Mutating a minibinder against a bacterial four-helix bundle protein

The target was a bacterial four-helix bundle protein, possibly one domain of a longer chain. Its site was a mostly helical surface where leucines lay among small residues and glutamates, with a loop at one edge. The binder was a helical minibinder of 70 residues.

Target sequence: MKPHQNLEVWKQSFALVKKLYILTSTFPLEERFGLISQIRRACTSIPVNIAEGAARRSDKELQQFLYIALGSASELDTLLLLATELNFLSAKEFELISIDLDSIFKLLLGFINMVKKRIKV

Starting binder sequence: MSEEEKIQMELLLRGLRAAIKIFISSPYLQNNDKAKEVIRKMIKTFIENFGEGNLSEEDKELIKKFYELA

This is the structural model for those sequences.
Amino acid sequence: MKPHQNLEVWKQSFALVKKLYILTSTFPLEERFGLISQIRRACTSIPVNIAEGAARRSDKELQQFLYIALGSASELDTLLLLATELNFLSAKEFELISIDLDSIFKLLLGFINMVKKRIKV
Amino acid sequence: MSEEEKIQMELLLRGLRAAIKIFISSPYLQNNDKAKEVIRKMIKTFIENFGEGNLSEEDKELIKKFYELA
């Protein structure tokens, strides 16, 4: 596992949080406690859990936090699709965010696979 | 089931649970046919790829609530 690779997934997920807070600020206020709050919870969970895992001593704990981050990315993907179907996000906005989210998925899966191989020894 | 298939199953379940939970709490989603179809397709995809046996009782209850409101 390379330190640079771990920093990259955290950096990308942190940048995504900023983008989604800006984008969801344009959603109807009726969704403040619904869709807005759920998108913001899911996206912030990604970098928080990466950081929590990186602070742990054991690879098993690291793996647990990385799976939590991965699950949050999947929740976020679905919530963004629903926001697009409701026309709170344009199709172009969803496409651009999906590029960022797909990169985060790939980095998380790669990170999980590397940690899993270390545990199997 | 391979480890990769297990990961795909859990990712789909996480998305499905999130979608149904927000659907239950959102009159806007409950009145949007495209949102309903997204959730129906996710349920169909899960059953086709992984089978009903991989749904927990809690997941089955969420799906039941979805159909009652959809």
């Amino acid at each position: 596992m390379k330190p640079h690779q771990n920093l990259e997934v955290w950096k990308q997920s942190f940048a995504l949080v900023k983008k989604l807070y800006i984008l969801t600020s344009t959603f109807p206020l009726e969704e403040r406690f619904g869709l807005i709050s759920q998108i913001r919870r899911a996206c912030t969970s990604i970098p928080v859990n990466i950081a929590e895992g990186a602070a742990r001593r054991s690879d098993k704990e690291l793996q647990q936090f990385l799976y939590i981050a991965l699950g949050s990315a999947s929740e976020l993907d679905t919530l963004l699709l629903l926001a697009t179907e409701l026309n709170f996000l344009s199709a172009k906005e969803f496409e651009l965010i999906s590029i960022d989210l797909d990169s985060i998925f790939k980095l998380l899966l790669g990170f999980i696979n590397m940690v899993k191989k270390r545990i199997k020894v | 089931m391979s480890e990769e298939e297990k990961i795909q199953m859990e990712l789909l379940l996480r998305g499905l649970r999130a979608a149904i939970k927000i659907f239950i709490s959102s009159p806007y989603l409950q009145n949007n046919d495209k949102a309903k179809e997204v959730i129906r397709k996710m349920i169909k995809t899960f059953i086709e790829n992984f089978g009903e046996g991989n749904l927990s009782e809690e997941d089955k209850e969420l799906i039941k609530k979805f159909y009652e409101l959809a």

In the starting model, the binder's first helix ran from target Lys116 and Tyr67 across Ser74 and Glu75 to Leu35 and Leu79. Its second and third helices covered the region around target Glu31, Leu82, Glu85 and Leu86. All structures and outcomes came from computation, and none from experiment.

Each mutant was built on the best design so far, called the reference, and compared with it. Mutations always refer to the binder, and the reference changed only where stated.

The Glu3→Tyr + Gly15→His + Ala35→Tyr mutant was predicted to grip the target far more loosely than the starting design. It could not be placed reliably, so its contacts were unknown. In the first helix, Glu3 had formed a salt bridge with target Lys116, and Gly15 had lain close to target Ser74, Glu75 and Thr78. Ala35, in the third helix, had grazed target Leu82 and Glu85. Rings replacing such small residues may have crowded the interface, although the lost charge could also have mattered.

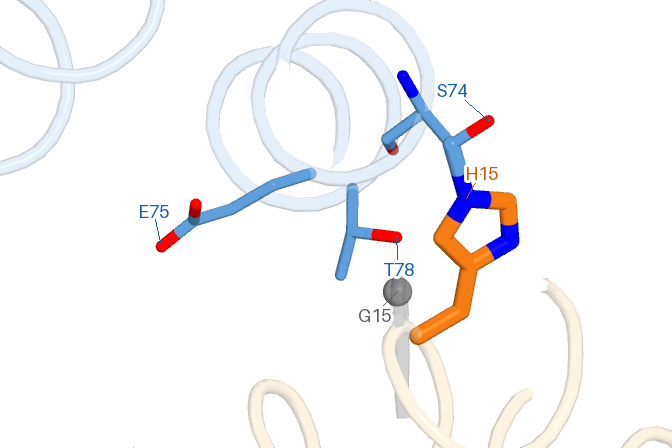
Gly15→His near target Ser74, Glu75 and Thr78, with the old side chain gray, the new one orange and target residues blue in all close-ups. In every panel, a dashed line is a polar contact in that particular model; the discussion ignores those that don't recur across predictions.

Relative to the reference, Ile7→Tyr + Val38→His probably bound far worse. Again no dependable complex emerged. Ile7, in the first helix, had rested on target Tyr67, and Val38, in the third, on target Leu81, Leu82 and Glu85. Both mutations exchanged a compact hydrocarbon for a more polar ring, which plausibly suited these surfaces less well.

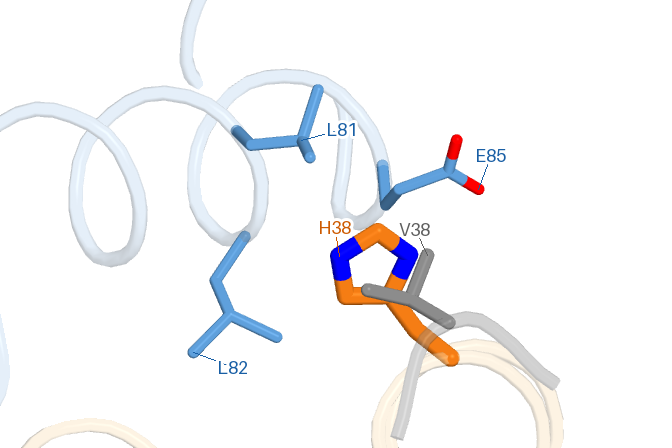
Val38→His with target Leu81, Leu82 and Glu85.

Arg14→Thr + Val38→Tyr was assessed as probably a much worse binder. Arg14, midway along the first helix, had contacted target Gly71 and formed a salt bridge with Glu75, whereas threonine reached only Gly71. Tyr38 kept target Leu81 but lost Leu82 and Glu85, suggesting that the ring fitted poorly where valine had sat.

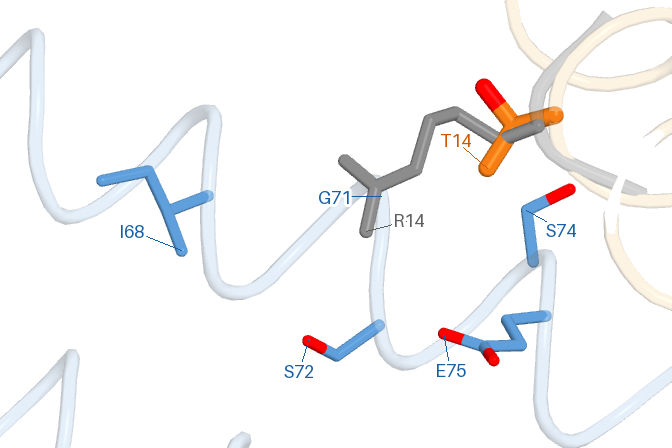
Arg14→Thr with target Gly71, Glu75 and neighboring residues.

Computational scoring placed Arg14→His + Val38→Ile above the reference. His14 also kept only target Gly71, so the salt bridge to Glu75 appeared dispensable. Ile38 lay against target Leu81 and Glu85, though no longer Leu82. Isoleucine preserves valine's branched shape and adds a little nonpolar bulk, but the contacts did not explain the gain. This mutant became the reference.

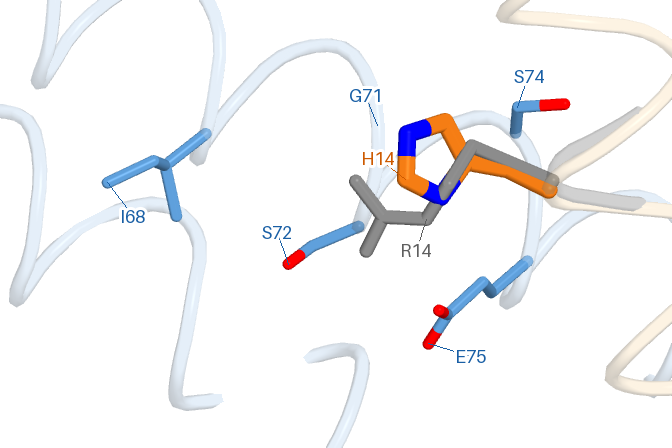
Arg14→His with target Gly71, Glu75 and neighboring residues.

The calculations indicated that Ile22→Leu + Tyr28→His + Asn32→Ser disfavored complex formation. Leu22, late in the first helix, kept target Gly34 and Leu35 but lost Leu79. In the second helix, Tyr28 had been resting on target Leu86, while His28 only brushed Glu31. Ser32, in the following loop, lacked asparagine's hydrogen bond to the backbone of target Glu85. Binder Ala18 and Leu29 also slipped off target Leu79 and Leu82, respectively, so the loosening looked widespread.

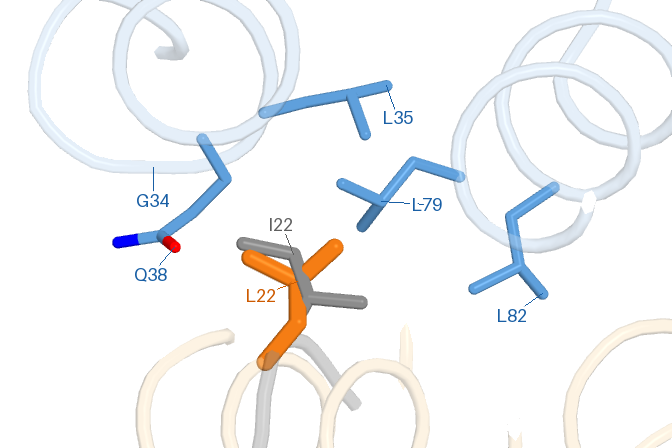
Ile22→Leu with target Gly34, Leu35, Gln38, Leu79 and Leu82.

Ile7→Leu + Ile22→Leu + Lys60→Leu left the predicted association about unchanged. Position 7 shifted from target Tyr67 to Leu70, Leu22 again lost target Leu79, and position 60, in the fourth helix, stayed off the interface. Binder Lys34 gained a salt bridge to target Glu85, while binder Glu3 and Leu29 lost packing contacts. These changes may have offset one another, and the mutant was not kept.

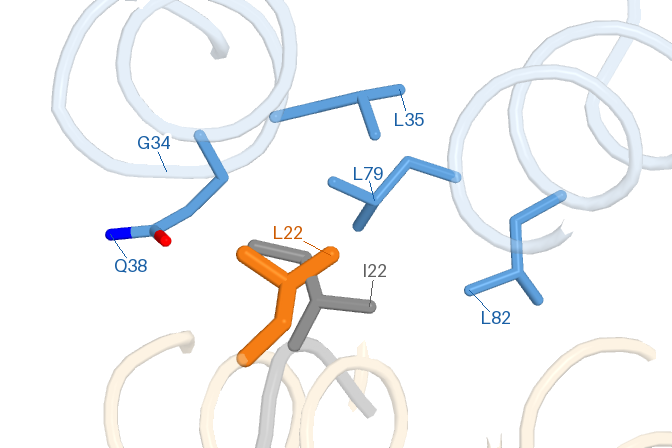
Ile22→Leu beside target Gly34, Leu35, Gln38, Leu79 and Leu82.

The modelled grip of Ile7→Gln + Gly15→Arg + Ile38→Leu was far looser than that of the reference. Its position on the target was too uncertain to assign contacts. Glutamine put a polar group where Ile7 had met target Tyr67, and leucine moved the branch point beside target Leu81 and Glu85. Arg15 might seem a natural partner for target Glu75, but a site that close to the target probably had no room for it.

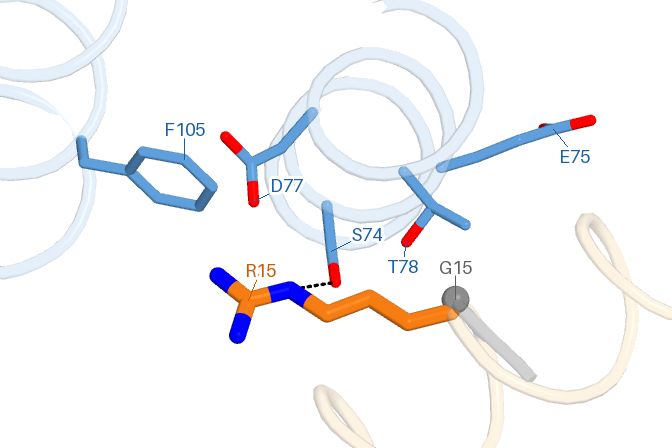
Gly15→Arg with target Ser74, Glu75, Asp77, Thr78 and Phe105.

Compared with the reference, His14→Asn + Ser26→Pro + Ile38→Val was expected to bind much worse. Asn14 only skimmed target Gly71, on which histidine had rested. Pro26, in the loop after the first helix, could not donate serine's hydrogen bond to target Glu31. Val38 regained target Leu82, and binder Leu11 and Ile22 gained contacts, but binder Leu29 lost target Leu82 and binder Asn32 lost its hydrogen bond. The mutant also undid both earlier gains in sequence, leaving the cause unresolved.

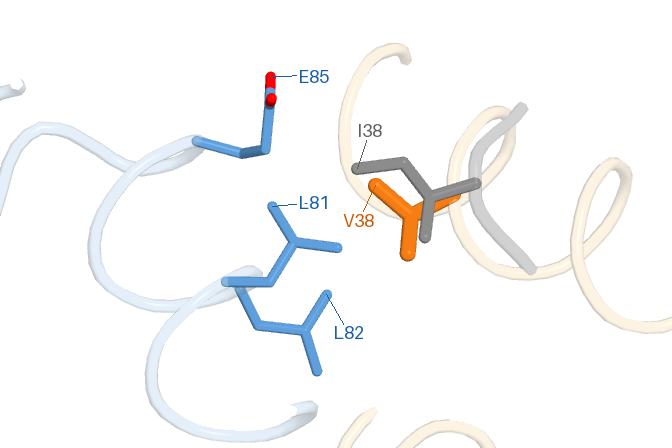
Ile38→Val with target Leu81, Leu82 and Glu85.

Gly15→Ala + Ile22→Leu + Gly53→Glu emerged as probably a far worse binder. The contacts offered no explanation: Ala15 grazed the same target residues as glycine, Leu22 kept target Gly34, Leu35 and Leu79, and loop position 53 remained away from the target. Since Leu22 had appeared in a neutral mutant, the glycine replacements were likelier causes. Even a methyl group may have been too much at position 15, or the loop may have needed glycine's flexibility.

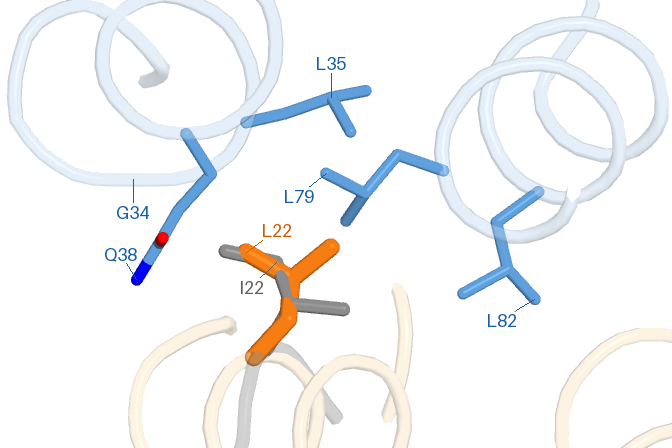
Ile22→Leu and target residues Gly34, Leu35, Gln38, Leu79 and Leu82.

Scoring of the modelled complex put Ile22→Leu + Tyr28→His + Ala35→Val above the reference. Leu22 held target Gly34 and Leu35 without Leu79. His28 left target Leu86 to lie against Glu30 and Glu31, hydrogen-bonding to the latter, while Val35 reached Leu86, which alanine had not. Binder Leu11 gained target Phe105, though binder Ile7, Leu29 and Asn32 lost contacts. The earlier Leu22 and His28 combination had fared worse with Ala35 and Ser32, so adding Val35, keeping Asn32, or both probably made the difference. This became the reference.

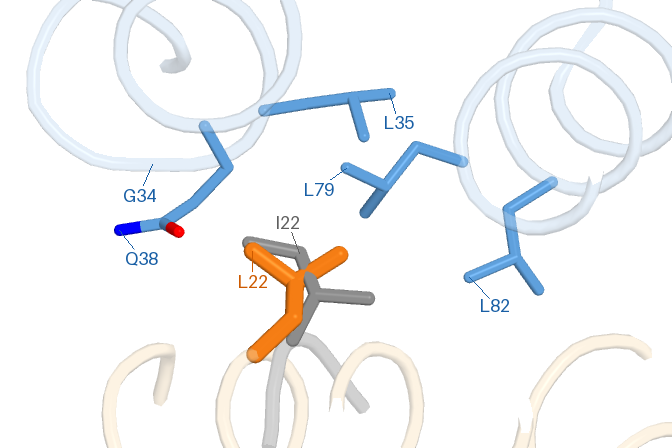
Ile22→Leu alongside target Gly34, Leu35, Gln38, Leu79 and Leu82.

According to the calculations, Leu11→Glu + Ile38→Tyr strongly disfavored complex formation. Leu11, in the first helix, had contacted target Leu70, Ser74 and Phe105 and made a backbone hydrogen bond to Ser74. Glutamate retained only packing against Ser74, as might be expected of a charge in a greasy patch. Tyr38 kept target Leu82 and traded Glu85 for Leu81.

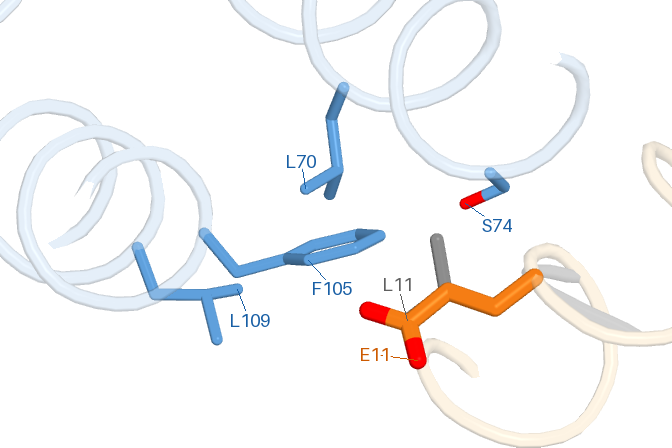
Leu11→Glu with target Leu70, Ser74, Phe105 and Leu109.

Pro27→Lys + His28→Glu greatly weakened the predicted association. Position 27, at the start of the second helix, made no stable target contact with either residue. Glu28 lost histidine's packing and hydrogen bond and brought a negative charge close to target Glu31. Repulsion was the most direct explanation, although removing proline could also have altered the helix.

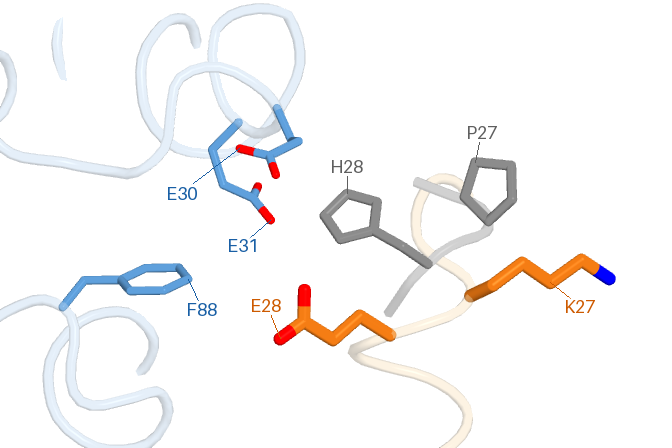
His28→Glu and Pro27→Lys with target Glu30, Glu31 and Phe88.

The His14→Ile + Lys34→Tyr + Ile38→Arg mutant had a far looser computed grip. Ile14 added target Glu75 to its Gly71 contact, and Tyr34, in the third helix, only grazed target Glu85, much like lysine. Arg38 formed a salt bridge with Glu85 but moved from target Leu82 to Leu81, and binder Leu11 lost target Phe105. The new charge pair apparently did not compensate for the other changes.

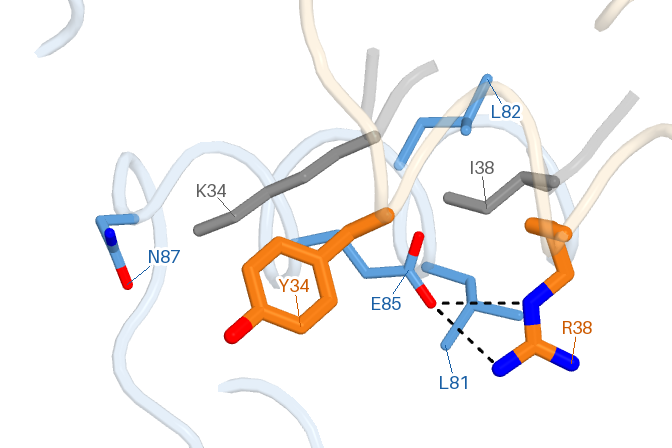
Ile38→Arg and Lys34→Tyr with target Leu81, Leu82, Glu85 and Asn87.

Relative to the reference, Ala18→His + Lys34→Gln probably bound far worse. The model gave no trustworthy arrangement of the two proteins. Ala18, in the first helix, had sat directly against target Glu75, whereas Lys34 had been peripheral, so crowding by histidine seemed the likelier cause.

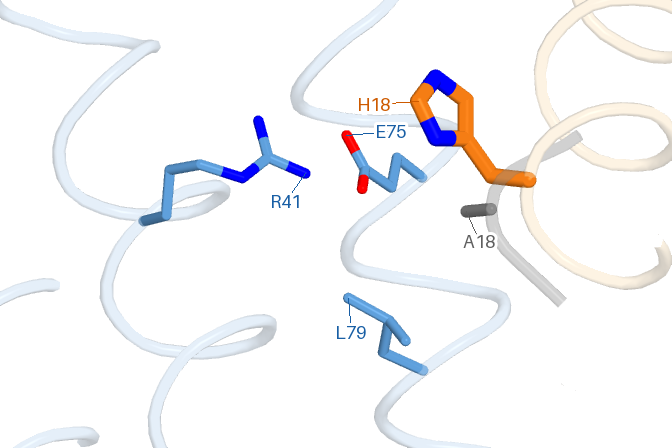
Ala18→His with target Arg41, Glu75 and Leu79.

Ile7→Leu + Lys21→Arg + Leu29→Ala was assessed as probably a better binder. Leu7 settled onto target Tyr67 and Leu70, which Ile7 had only skimmed in this reference. In the first helix, Arg21 made a salt bridge with target Glu75 that lysine had not, despite approaching the positive target Arg41. Ala29, in the second helix, largely withdrew from target Leu86. Binder Leu22 gained target Leu79 and Leu82, and binder Ser25 hydrogen-bonded to target Gln38, though binder Leu11 lost Phe105. The smaller residue at 29 may have let the helix settle closer, but no mutation was isolated. All three entered the new reference.

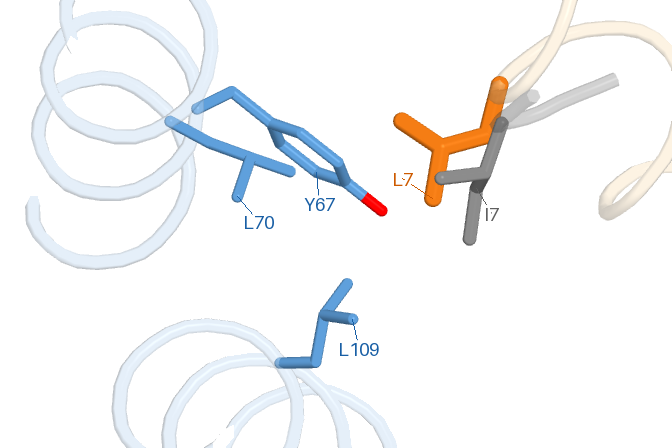
Ile7→Leu with target Tyr67, Leu70 and Leu109.

Computational scoring placed Leu7→Tyr + Lys34→Met below the reference. Tyr7 kept target Leu70 but exchanged Tyr67 for Leu109. Met34 still lay on target Glu85, without lysine's complementary charge. Either the shifted packing or the lost attraction could have been responsible.

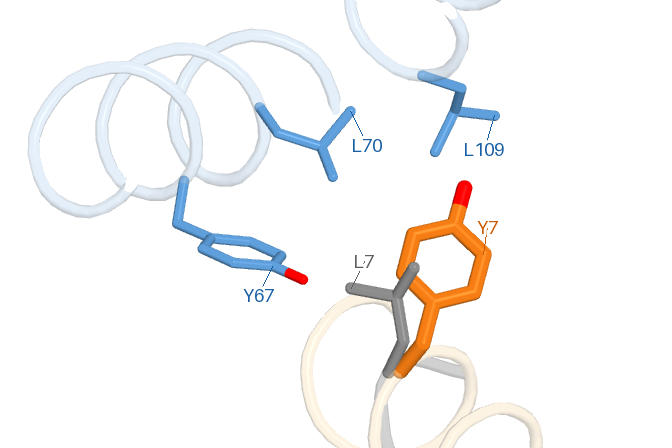
Leu7→Tyr with target Tyr67, Leu70 and Leu109.

The calculations indicated that Glu3→Gln + Pro27→His + Lys34→Tyr disfavored the complex. Gln3 reduced the salt bridge with target Lys116 to a hydrogen bond, His27 lost proline's slight contact with target Glu30 and Glu31, and Tyr34 remained against target Glu85. Removing charges that complemented the target at both ends of the site plausibly contributed.

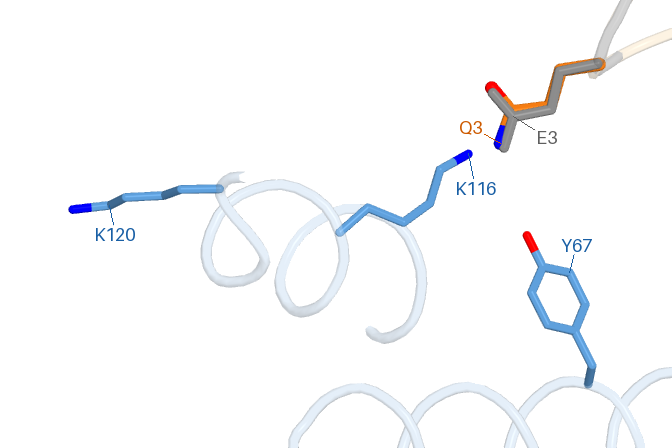
Glu3→Gln with target Tyr67, Lys116 and Lys120.

Leu7→Phe + Ala18→Glu + Arg21→Tyr sharply weakened the modelled association. Phe7 added target Leu109 to the existing contacts. Glu18 hydrogen-bonded to target Gln38 and paired with Arg41, but sat against the like-charged Glu75, whose salt bridge vanished with Arg21. Tyr21 merely brushed Gln38. Binder His14 gained a hydrogen bond to target Glu75, while binder Leu22 lost target Gly34 and Leu79. The extra polar contacts probably could not repay the repulsion and disturbed packing.

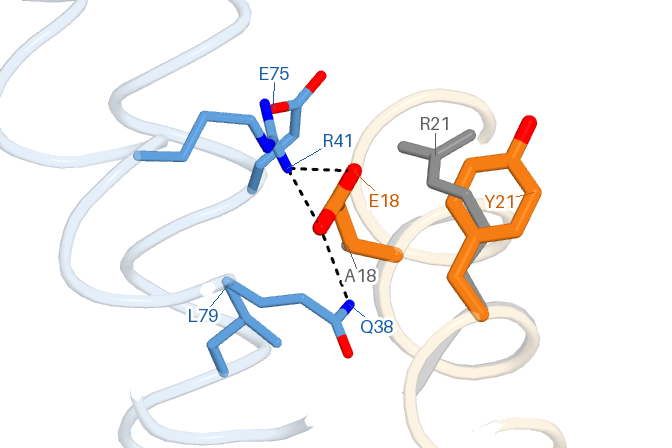
Ala18→Glu and Arg21→Tyr with target Gln38, Arg41, Glu75 and Leu79.

The Glu3→Asp + His28→Glu + Ile38→Leu mutant was predicted to grip more loosely than the reference. Asp3 preserved the salt bridge with target Lys116. Glu28 kept target Phe88, but lost Pro28 and replaced the hydrogen bond to Glu31 with a like-charge encounter. Leu38 kept target Leu82 and traded Glu85 for Leu81. Binder Ser25 and Ser26 lost their hydrogen bonds and binder Leu22 lost target Leu79, consistent with repulsion unsettling this end of the interface.

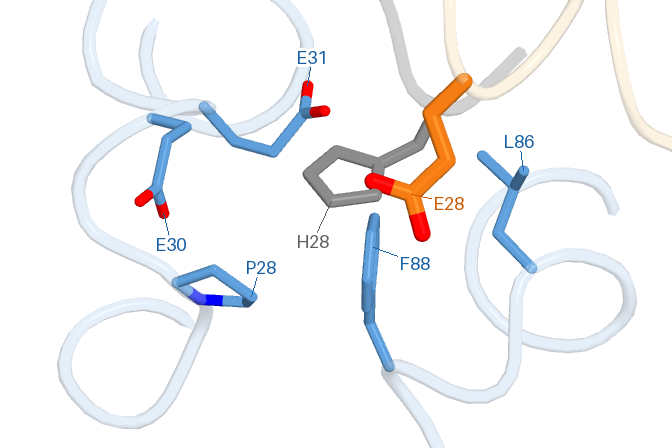
His28→Glu with target Pro28, Glu30, Glu31, Leu86 and Phe88.

The best design overall was therefore the last reference, carrying Ile7→Leu + Arg14→His + Lys21→Arg + Ile22→Leu + Tyr28→His + Leu29→Ala + Ala35→Val + Val38→Ile. It was predicted to bind far better than the start, with a confidently modelled interface.

Final binder sequence: MSEEEKLQMELLLHGLRAAIRLFISSPHAQNNDKVKEIIRKMIKTFIENFGEGNLSEEDKELIKKFYELA

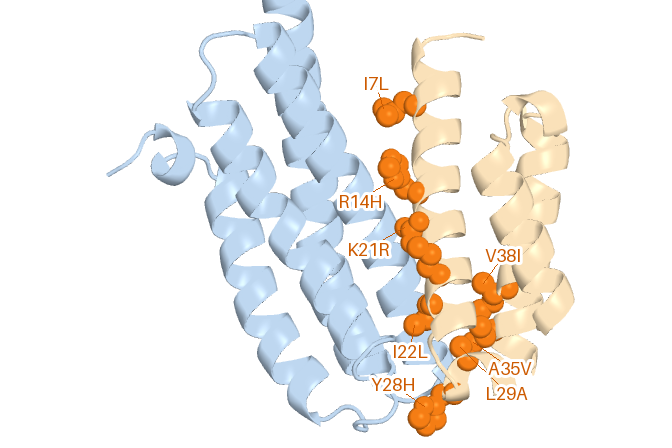
The whole final complex, with the target pale blue, the binder pale orange and side chains that differ from the start shown as orange spheres.

Because mutations always came in groups, individual preferences remained inferences. The predictions favored medium-sized aliphatic side chains on the target's nonpolar patches: binder Leu7 and Leu11 around target Tyr67 and Leu70, Leu22 against target Leu35, Leu79 and Leu82, and Val35 and Ile38 around target Leu82 and Leu86. Binder Met42 on target Thr78 was never varied. Where the first helix ran closest to target Ser74 and Glu75, they favored the very small Gly15 and Ala18.

Around this core, the predictions favored complementary polar groups: an acid at binder position 3 for target Lys116, Arg21 for target Glu75, Lys34 near target Glu85, and hydrogen-bond donors at 25 for target Gln38 and at 26 and 28 for target Glu31. Binder His14 over target Gly71 sufficed without a salt bridge. The changes to avoid, on these predictions, were enlargement at binder positions 15 or 18, aromatic rings at 7 or 38, charge at 11 or 38, and acids facing target Glu31 or Glu75.